Minibinder mutations against a Bacillaceae TPR_2 repeat protein

The binder covered a stretch of helices and connecting loops on a tetratricopeptide (TPR_2) repeat protein from Bacillaceae, where hydrophobic side chains lay among charged ones. Every structure and binding outcome here was computed, and none was measured.

Target sequence: MSDREKAQELIYDAFELEGPKRYKLAREALKLNPAHPDGYNILAEEAGSLVEAIALYKQGMELGQQELGEAFFKENKGHFWGLLETRPFMRAKLNYAQANYDLGQLQEAIRHFEELLELNPNDNQGARYSLFIAYLDNNEFVKAKELLDHYDDGTVQTIYNRVLLELLENEFTPLAGKLLKEAQKSNVIDYITGKKKLPAFTPYFYSLGSEEEAINYVQDHLHIWRKIPGISEWLTQSRKKVKS

Starting binder, 72 residues in three helices: MSLEEELEEIEEQLKALAVQVNSYVEAIQSASSEEEVDALKADLAAKGIEERTRELFYQAGILERKIMRRNQ

Predicted starting complex, target first:
């Protein structure tokens, strides 16, 4: 079994472990294959700072890109996620983009989120949701609207983000009220207004329409909703009109 | 100074901080030992670069909200 194959087996074993053994196996895998992006992805989990995590994700992303090669990118752009050998790189690139966003490096994050959508327009990783948030934080409302229109998928994210975008651009219009009325499902409003307290626990996964979907949405977007003066009052009043 | 001028100044500071962040990222990527990485992390922490970046991002959001409200 080649060193590359041995490294891959160590990465699979590490995915099934937690704590020191997980990171030990990732380091051993990188000794056998220094270019394996998941080795760096795993090590970044224990990084003591966001900049260290960014450095590790970047290392795995760049080495993974070199290993795939320029011709591979040109030949397979648009089809990456279906090619299993790309997935460690795609994970590194997504993690790098997200870590840059978390630090406030919006332009670097946006560039990499956009590139992920170019490499895989089907967006199996859900990069579009993070990109939309980054566009709003960077005041790129035209691009945010284009993204929503392109990926109109019926999720809580898309539905409530149409309300949010109208509010940010045009404030409390009749259209904002109509969109909110059409969006009413789950406890999204209650978490935004503070009627329900956001839990500290992060669910492993969630179903469409679930409480966890609403919680995850608000956890990622609350800082944007709170930029709108009078938002809690408006949401509360709009909800009473619907119920009356 | 206008709210727009204050926001522009913050955006220039964020750009300057991004250059510093990239320098640390590149130095960590090039490090030959765990001791060198630990020294870079300690220097980064001592300069408060991550905290300052997040604070300026937060302040930019506050100014953007004020500009949006005024334009109403």
């Amino acid at each position: 079994m080649s060193d590359r194959e041995k490294a891959q087996e160590l990465i699979y074993d590490a995915f099934e472990l937690e704590g020191p053994k997980r990171y030990k196996l990732a380091r051993e895998a990188l000794k056998l294959n220094p270019a394996h992006p998941d080795g760096y992805n795993i090590l970044a989990e224990e990084a003591g700072s966001l900049v260290e995590a960014i450095a590790l994700y970047k290392q795995g992303m760049e080495l993974g890109q070199q290993e795939l090669g320029e011709a591979f990118f040109k030949e397979n752009k648009g089809h990456f996620w279906g090619l299993l050998e790309t997935r460690p790189f795609m994970r590194a690139k997504l993690n790098y983009a997200q870590a840059n966003y978390d630090l406030g490096q919006l332009q670097e994050a946006i560039r990499h989120f956009e590139e992920l959508l170019e490499l895989n327009p089907n967006d199996n990783q859900g990069a579009r949701y993070s990109l939309f948030i980054a566009y709003l934080d960077n005041n790129e409302f035209v691009k945010a609207k284009e993204l929503l229109d392109h990926y109109d998928d019926g999720t809580v994210q898309t539905i409530y983000n149409r309300v949010l975008l109208e509010l940010l651009e045009n404030e409390f219009t009749p259209l904002a009220g109509k969109l909110l009325k059409e969006a009413q499902k789950s406890n999204v409003i209650d978490y935004i207004t503070g009627k329900k307290k956001l839990p500290a626990f992060t669910p492993y996964f969630y179903s469409l329409g679930s409480e966890e979907e609403a919680i995850n949405y608000v956890q990622d977007h609350l800082h944007i909703w709170r930029k709108i003066p009078g938002i809690s009052e408006w949401l509360t009043q709009s909800r009473k009109k619907v119920k009356s | 100074m206008s709210l727009e001028e204050e926001l522009e100044e913050i955006e220039e500071q964020l750009k300057a901080l991004a250059v510093q962040v990239n320098s640390y990222v590149e130095a960590i990527q090039s490090a030959s030992s765990e001791e060198e990485v630990d020294a870079l992390k300690a220097d980064l922490a001592a300069k408060g670069i991550e905290e300052r970046t997040r604070e300026l991002f937060y302040q930019a959001g506050i100014l953007e909200r004020k500009i949006m409200r005024r334009n109403q």

Each trial mutated the template, meaning the best binder so far.

Trial 1. Tyr24Phe/Glu50Ala. Binder Tyr24 had grazed target Val51. Binder Glu50 had hydrogen-bonded to target Ser49 and the backbone of Leu50 and Val51, and rested against Leu50, Val51 and Leu103. Predicted affinity turned out far lower, and the template stayed. The variant could not be placed confidently. The glutamate probably capped the exposed amides at the start of a target helix, which alanine cannot do, although Tyr24Phe may have contributed.

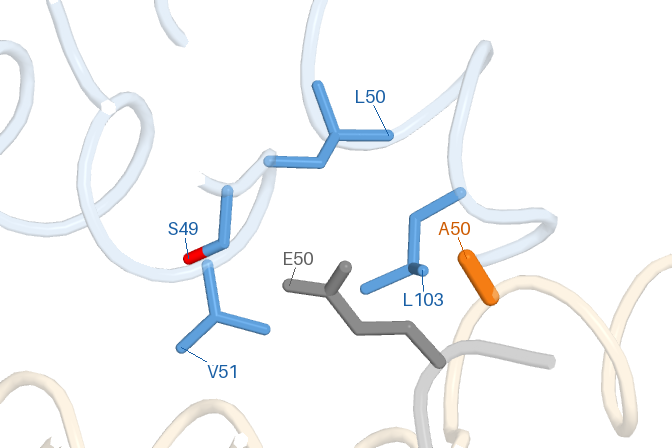
Glu50Ala overlaid on the template's pose near target Ser49, Leu50, Val51 and Leu103, with the old side chain gray, the new one orange and target residues blue. Throughout, dashed lines are the polar contacts of just the one model drawn; only those that persist from model to model count as bonds in the text.

Trial 2. Ile28Val/Glu50Pro. Ile28, in binder helix 1, had leaned on target Ala55, while Glu50 held the target backbone. Predicted binding went down sharply, and both mutations were dropped. No reliable pose emerged. Proline has no side-chain hydrogen-bond acceptor and could also have distorted helix 3.

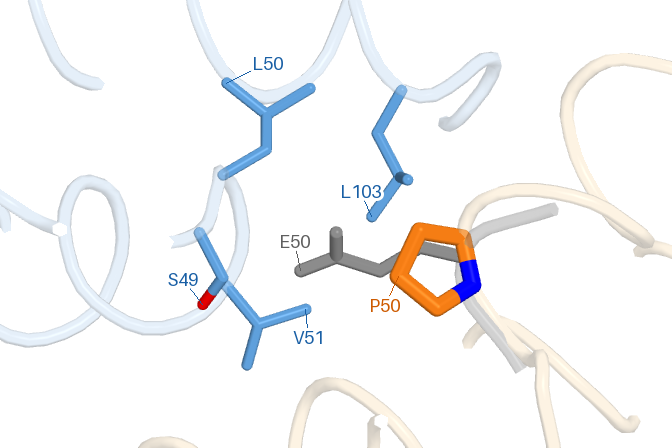
Glu50Pro overlaid on the template's pose near target Ser49, Leu50, Val51 and Leu103.

Trial 3. Gln13Glu/Arg65Tyr. Binder Gln13 had no lasting target contact, and Arg65, in helix 3, lay against target Lys227. The predicted outcome was a large gain of affinity, and the variant became the template. Tyr65 packed against target Phe141 and Leu168 and hydrogen-bonded to the Leu168 backbone. Glu13 also made no steady contact, so the tyrosine was the likelier cause, pairing a ring suited to a hydrophobic patch with a polar tip.

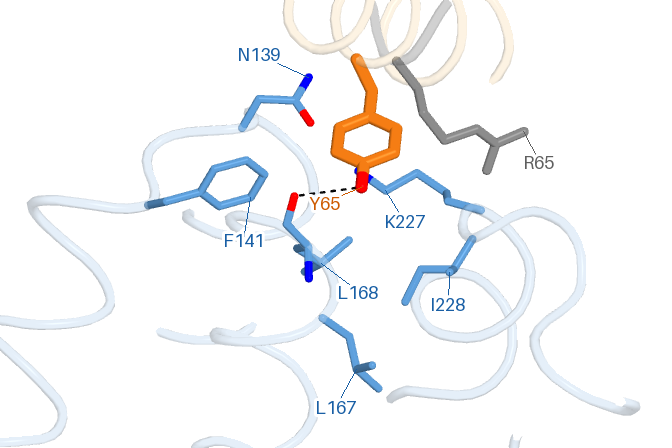
Arg65Tyr, with the old binder overlaid on the new pose, near target Phe141, Leu168 and Lys227.

Trial 4. Asn22Glu/Met68Phe. Asn22, in binder helix 1, only brushed target Lys58, and Met68, late in helix 3, touched target Phe141. Of the two designs, the better predicted binder was the variant, which became the template. Glu22 formed a salt bridge with target Lys58, while Phe68 lay against target Phe141 and Glu169. Either charge pairing or aromatic packing could have supplied the gain.

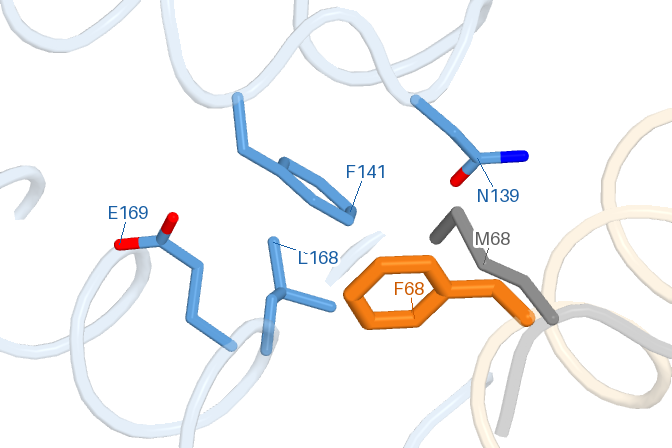
Met68Phe near target Asn139, Phe141, Leu168 and Glu169.

Trial 5. Val37Ile/Glu50Pro. Val37, in binder helix 2, had skimmed target Glu52, and Glu50 still bonded to the backbone of target Leu50 and Val51. With these mutations, the binder was predicted to underperform the template badly, and it was discarded. Again there was no dependable pose. The recurrence with a different partner mutation pointed to position 50.

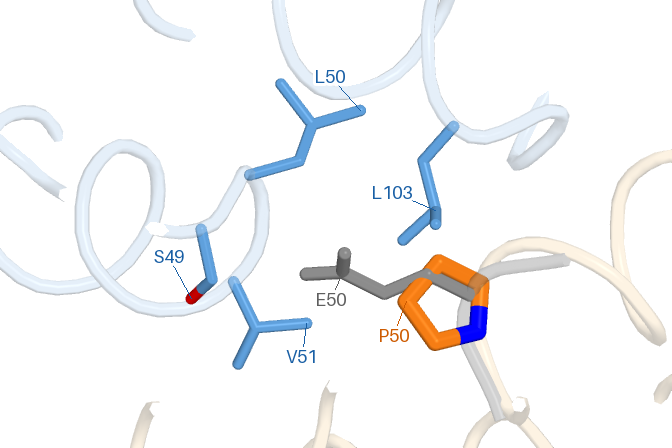
Glu50Pro overlaid on the template's pose beside target Ser49, Leu50, Val51 and Leu103.

Trial 6. Tyr58Leu/Tyr65Val. Binder Tyr58 had rested on target His223. Tyr65 had touched target Phe141, Leu168 and Lys227 and bonded to the Leu168 backbone. The modelled complex seemed far more loosely bound, and the template was retained. The pose was too uncertain to assign contacts. Both replacements were smaller and lacked a ring and hydroxyl, so lost reach at either site was plausible.

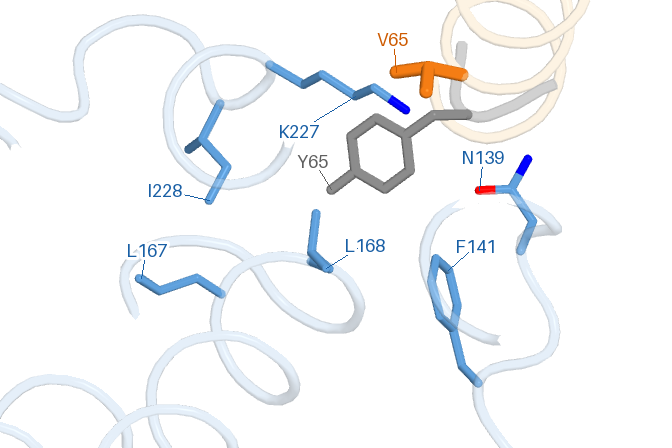
Tyr65Val near target Phe141, Leu167, Leu168 and Lys227.

Trial 7. Ala18Arg/Phe57Leu. Binder Ala18 had barely reached target Gln105, while Phe57, midway along helix 3, covered target Gly104, Leu106 and Asp137. Computed affinity turned out much lower, so neither mutation was kept. Arg18 remained marginal, and Leu57 touched only target Gly104. The leucine was probably too small to span this surface.

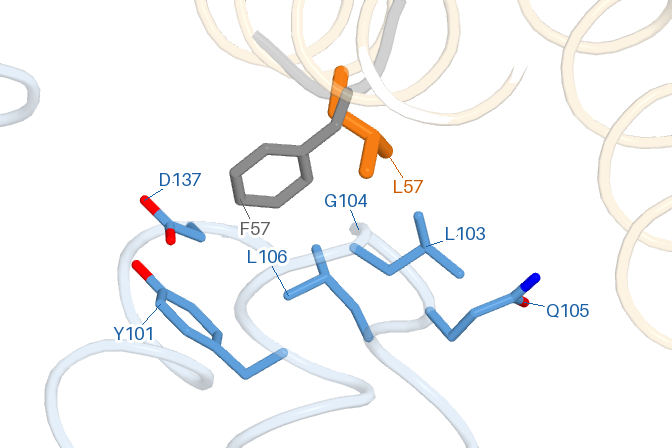
Phe57Leu near target Gly104, Leu106 and Asp137.

Trial 8. Glu64Arg. Glu64, in binder helix 3, had only fleeting contact with target Asp137, Asn138 and Asn139. Predicted binding went up, and the variant became the template. Arg64 hydrogen-bonded to the backbone of target Asp137 and packed against Asn138, while its own backbone bonded to Asn139. This mutation alone accounted for the gain, probably by putting a long, positive hydrogen-bond donor where an acid had faced an acidic site.

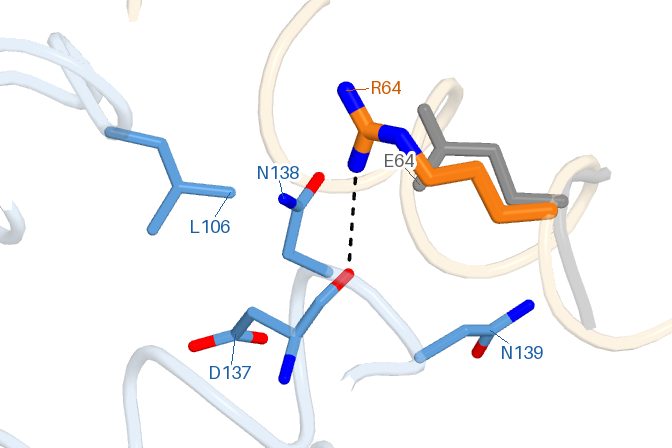
Glu64Arg near target Leu106, Asp137, Asn138 and Asn139.

Trial 9. Lys41Asp/Ile62Val. Lys41, in binder helix 2, had touched target Gly48 and formed a salt bridge with Glu52. Binder Ile62 lay against target Lys227. The prediction was essentially no change in affinity, and the template stayed. Val62 kept its contact. Asp41 put a like charge near target Glu52 but bonded to target Ser49, which binder Glu50 released. The salt bridge therefore looked dispensable, or its loss was offset.

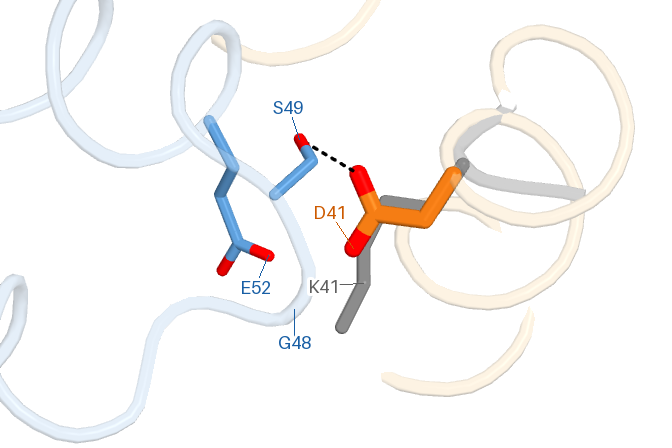
Lys41Asp near target Gly48, Ser49 and Glu52.

Trial 10. Val25Leu/Glu50Tyr. Binder Val25 had sat against target Ala55, and Glu50 bonded to target Ser49 and the adjoining backbone. Of the two designs, the template was predicted to bind far better, and it was kept. Tyr50 touched target Leu50 and Leu103 but made none of the glutamate's hydrogen bonds, suggesting that packing could not replace them. Leu25 added target Val51, yet binder Ile28 lost target Glu52 and Ala55, so either mutation may have done harm.

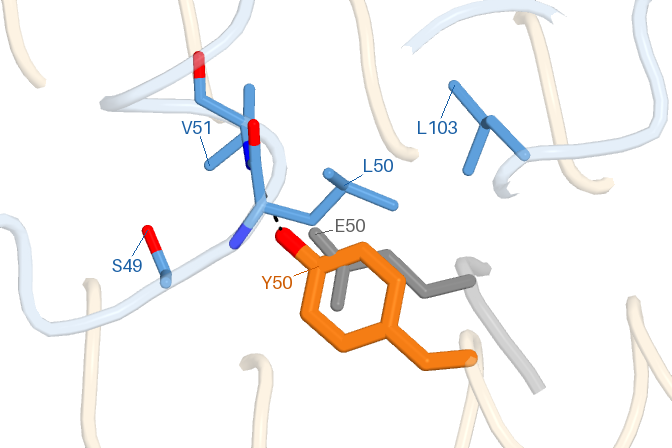
Glu50Tyr near target Ser49, Leu50, Val51 and Leu103.

Trial 11. Phe57Tyr/Arg69Tyr. Binder Phe57 had covered target Tyr101, Gly104, Leu106 and Asp137. Arg69, near the binder's C-terminus, had bonded to the backbone of target Glu169 and formed a salt bridge with Glu171. The variant was predicted to underperform the template and was set aside. Tyr57 gained a hydrogen bond to target Asp137 but lost Tyr101. Tyr69 touched target Glu171 and Pro229 without either polar link. An uncharged ring probably suited that acidic spot less well, though the two effects were not separated.

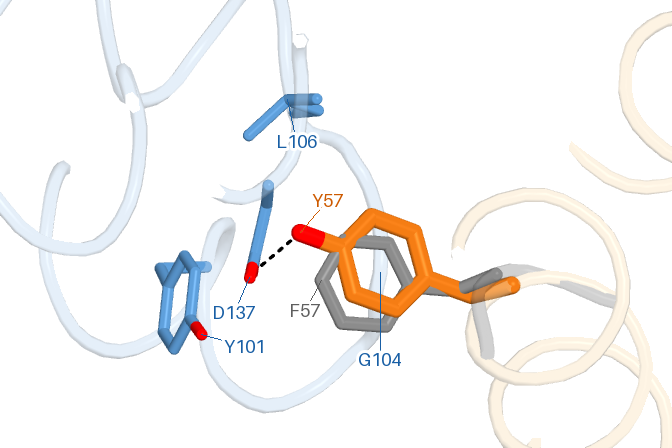
Phe57Tyr near target Tyr101, Gly104, Leu106 and Asp137.

Trial 12. Thr53Val/Tyr65Arg. Binder Thr53 had rested on target Leu103 and Gly104, and Tyr65 on target Phe141, Leu168 and Lys227. The modelled complex seemed much more loosely bound, leaving the template in place. Val53 preserved its contacts. Arg65 kept the packing and backbone bond with target Leu168 but lost Phe141 and Lys227. Together with trials 3 and 6, this suggested that the ring mattered beyond the hydrogen bond.

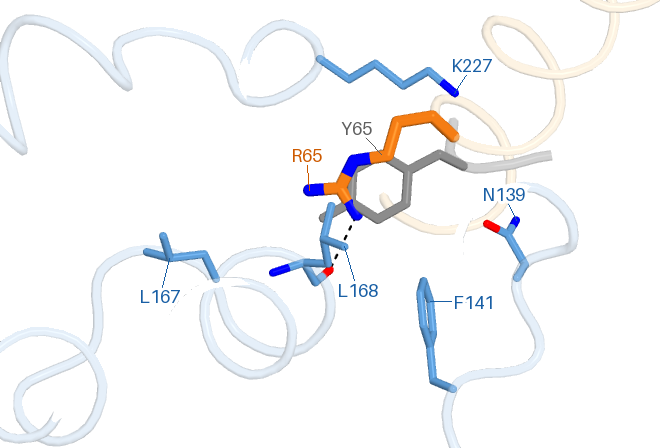
Tyr65Arg near target Phe141, Leu168 and Lys227.

Trial 13. Val25Leu/Phe68Trp. Binder Val25 had touched target Ala55, and Phe68 target Phe141 and Glu169. Predicted affinity turned out lower, and the template stayed. The larger side chains added contacts, Leu25 with target Ile54 and Trp68 with target Asn139. However, binder Glu22 lost its salt bridge and, as in trial 10, binder Gln29 lost its bond to the backbone of target Ala55. The extra bulk may have nudged helix 1 out of position.

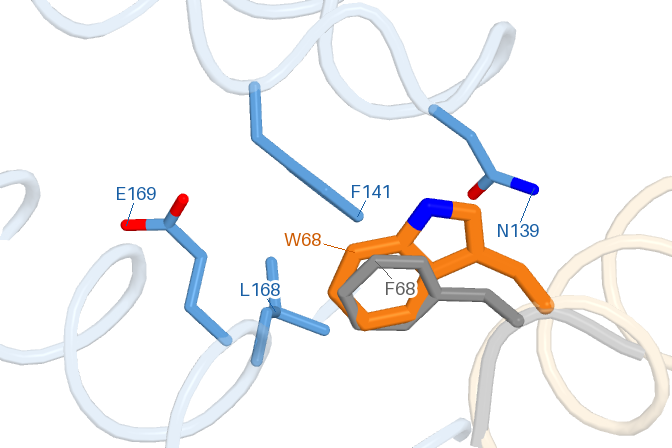
Phe68Trp near target Asn139, Phe141, Leu168 and Glu169.

Trial 14. Arg54Lys/Tyr58Phe. Binder Arg54 had packed against target Asp102 and bonded to the backbone of Asp102 and Leu103, while Tyr58 rested on target His223. Predicted binding stayed about level, and the mutations were not adopted. Lys54 traded those links for packing against target Leu103, and Phe58 still met His223. Neither the arginine's bonds nor the tyrosine's hydroxyl appeared essential.

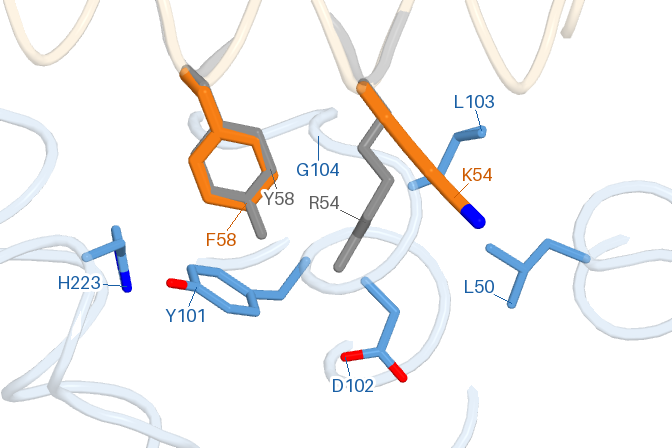
Arg54Lys/Tyr58Phe near target Asp102, Leu103 and His223.

Trial 15. Glu22Phe. Binder Glu22 had formed a salt bridge with target Lys58. The predicted outcome was a large loss of affinity, and the template was retained. Phe22 turned to target Ile54 and Leu103, while binder Ile28 and Gln29 lost their hold on target Ala55. Since asparagine had been tolerated here without a salt bridge, the ring probably did additional harm by shifting helix 1.

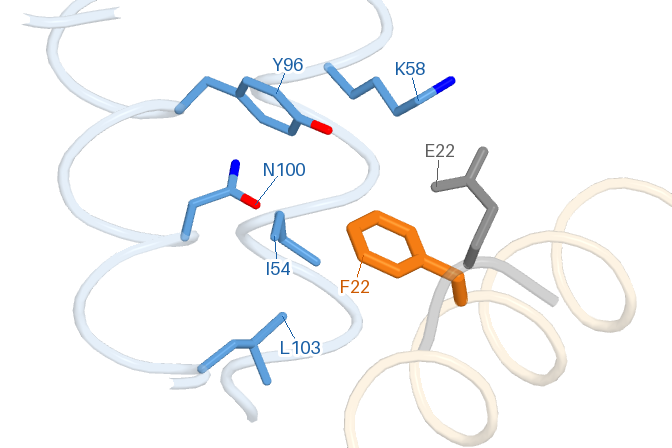
Glu22Phe near target Ile54, Lys58 and Leu103.

The best design was the variant from trial 8, carrying Gln13Glu/Asn22Glu/Glu64Arg/Arg65Tyr/Met68Phe. It had a confidently modelled interface and was predicted to bind far better than the starting binder.

Final binder: MSLEEELEEIEEELKALAVQVESYVEAIQSASSEEEVDALKADLAAKGIEERTRELFYQAGILRYKIFRRNQ

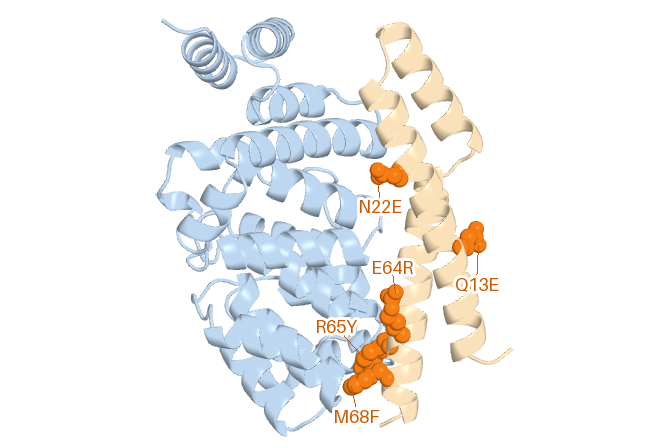
The whole final complex, with the target pale blue, the binder pale orange and side chains differing from the start as orange spheres.

The predictions favored an interface carried mainly by binder helix 3. It needed glutamate at 50 for the backbone of target Leu50 and Val51, phenylalanine at 57 across target Tyr101, Gly104 and Leu106, and arginine at 64 beside target Asp137. Tyr65 and Phe68 suited the patch around target Phe141, and Arg69 complemented target Glu171. On helix 1, the predictions favored glutamate at 22 facing target Lys58 and a compact valine at 25. Binder positions 41, 54 and 62 looked more tolerant, as did phenylalanine at 58. Only Glu64Arg and Glu22Phe were tested alone, so the other preferences were inferred from paired mutations. The changes to avoid were replacing Glu50, removing the ring at 57 or 65, and adding bulk at 22, 25 or possibly 68, even where it made new contacts.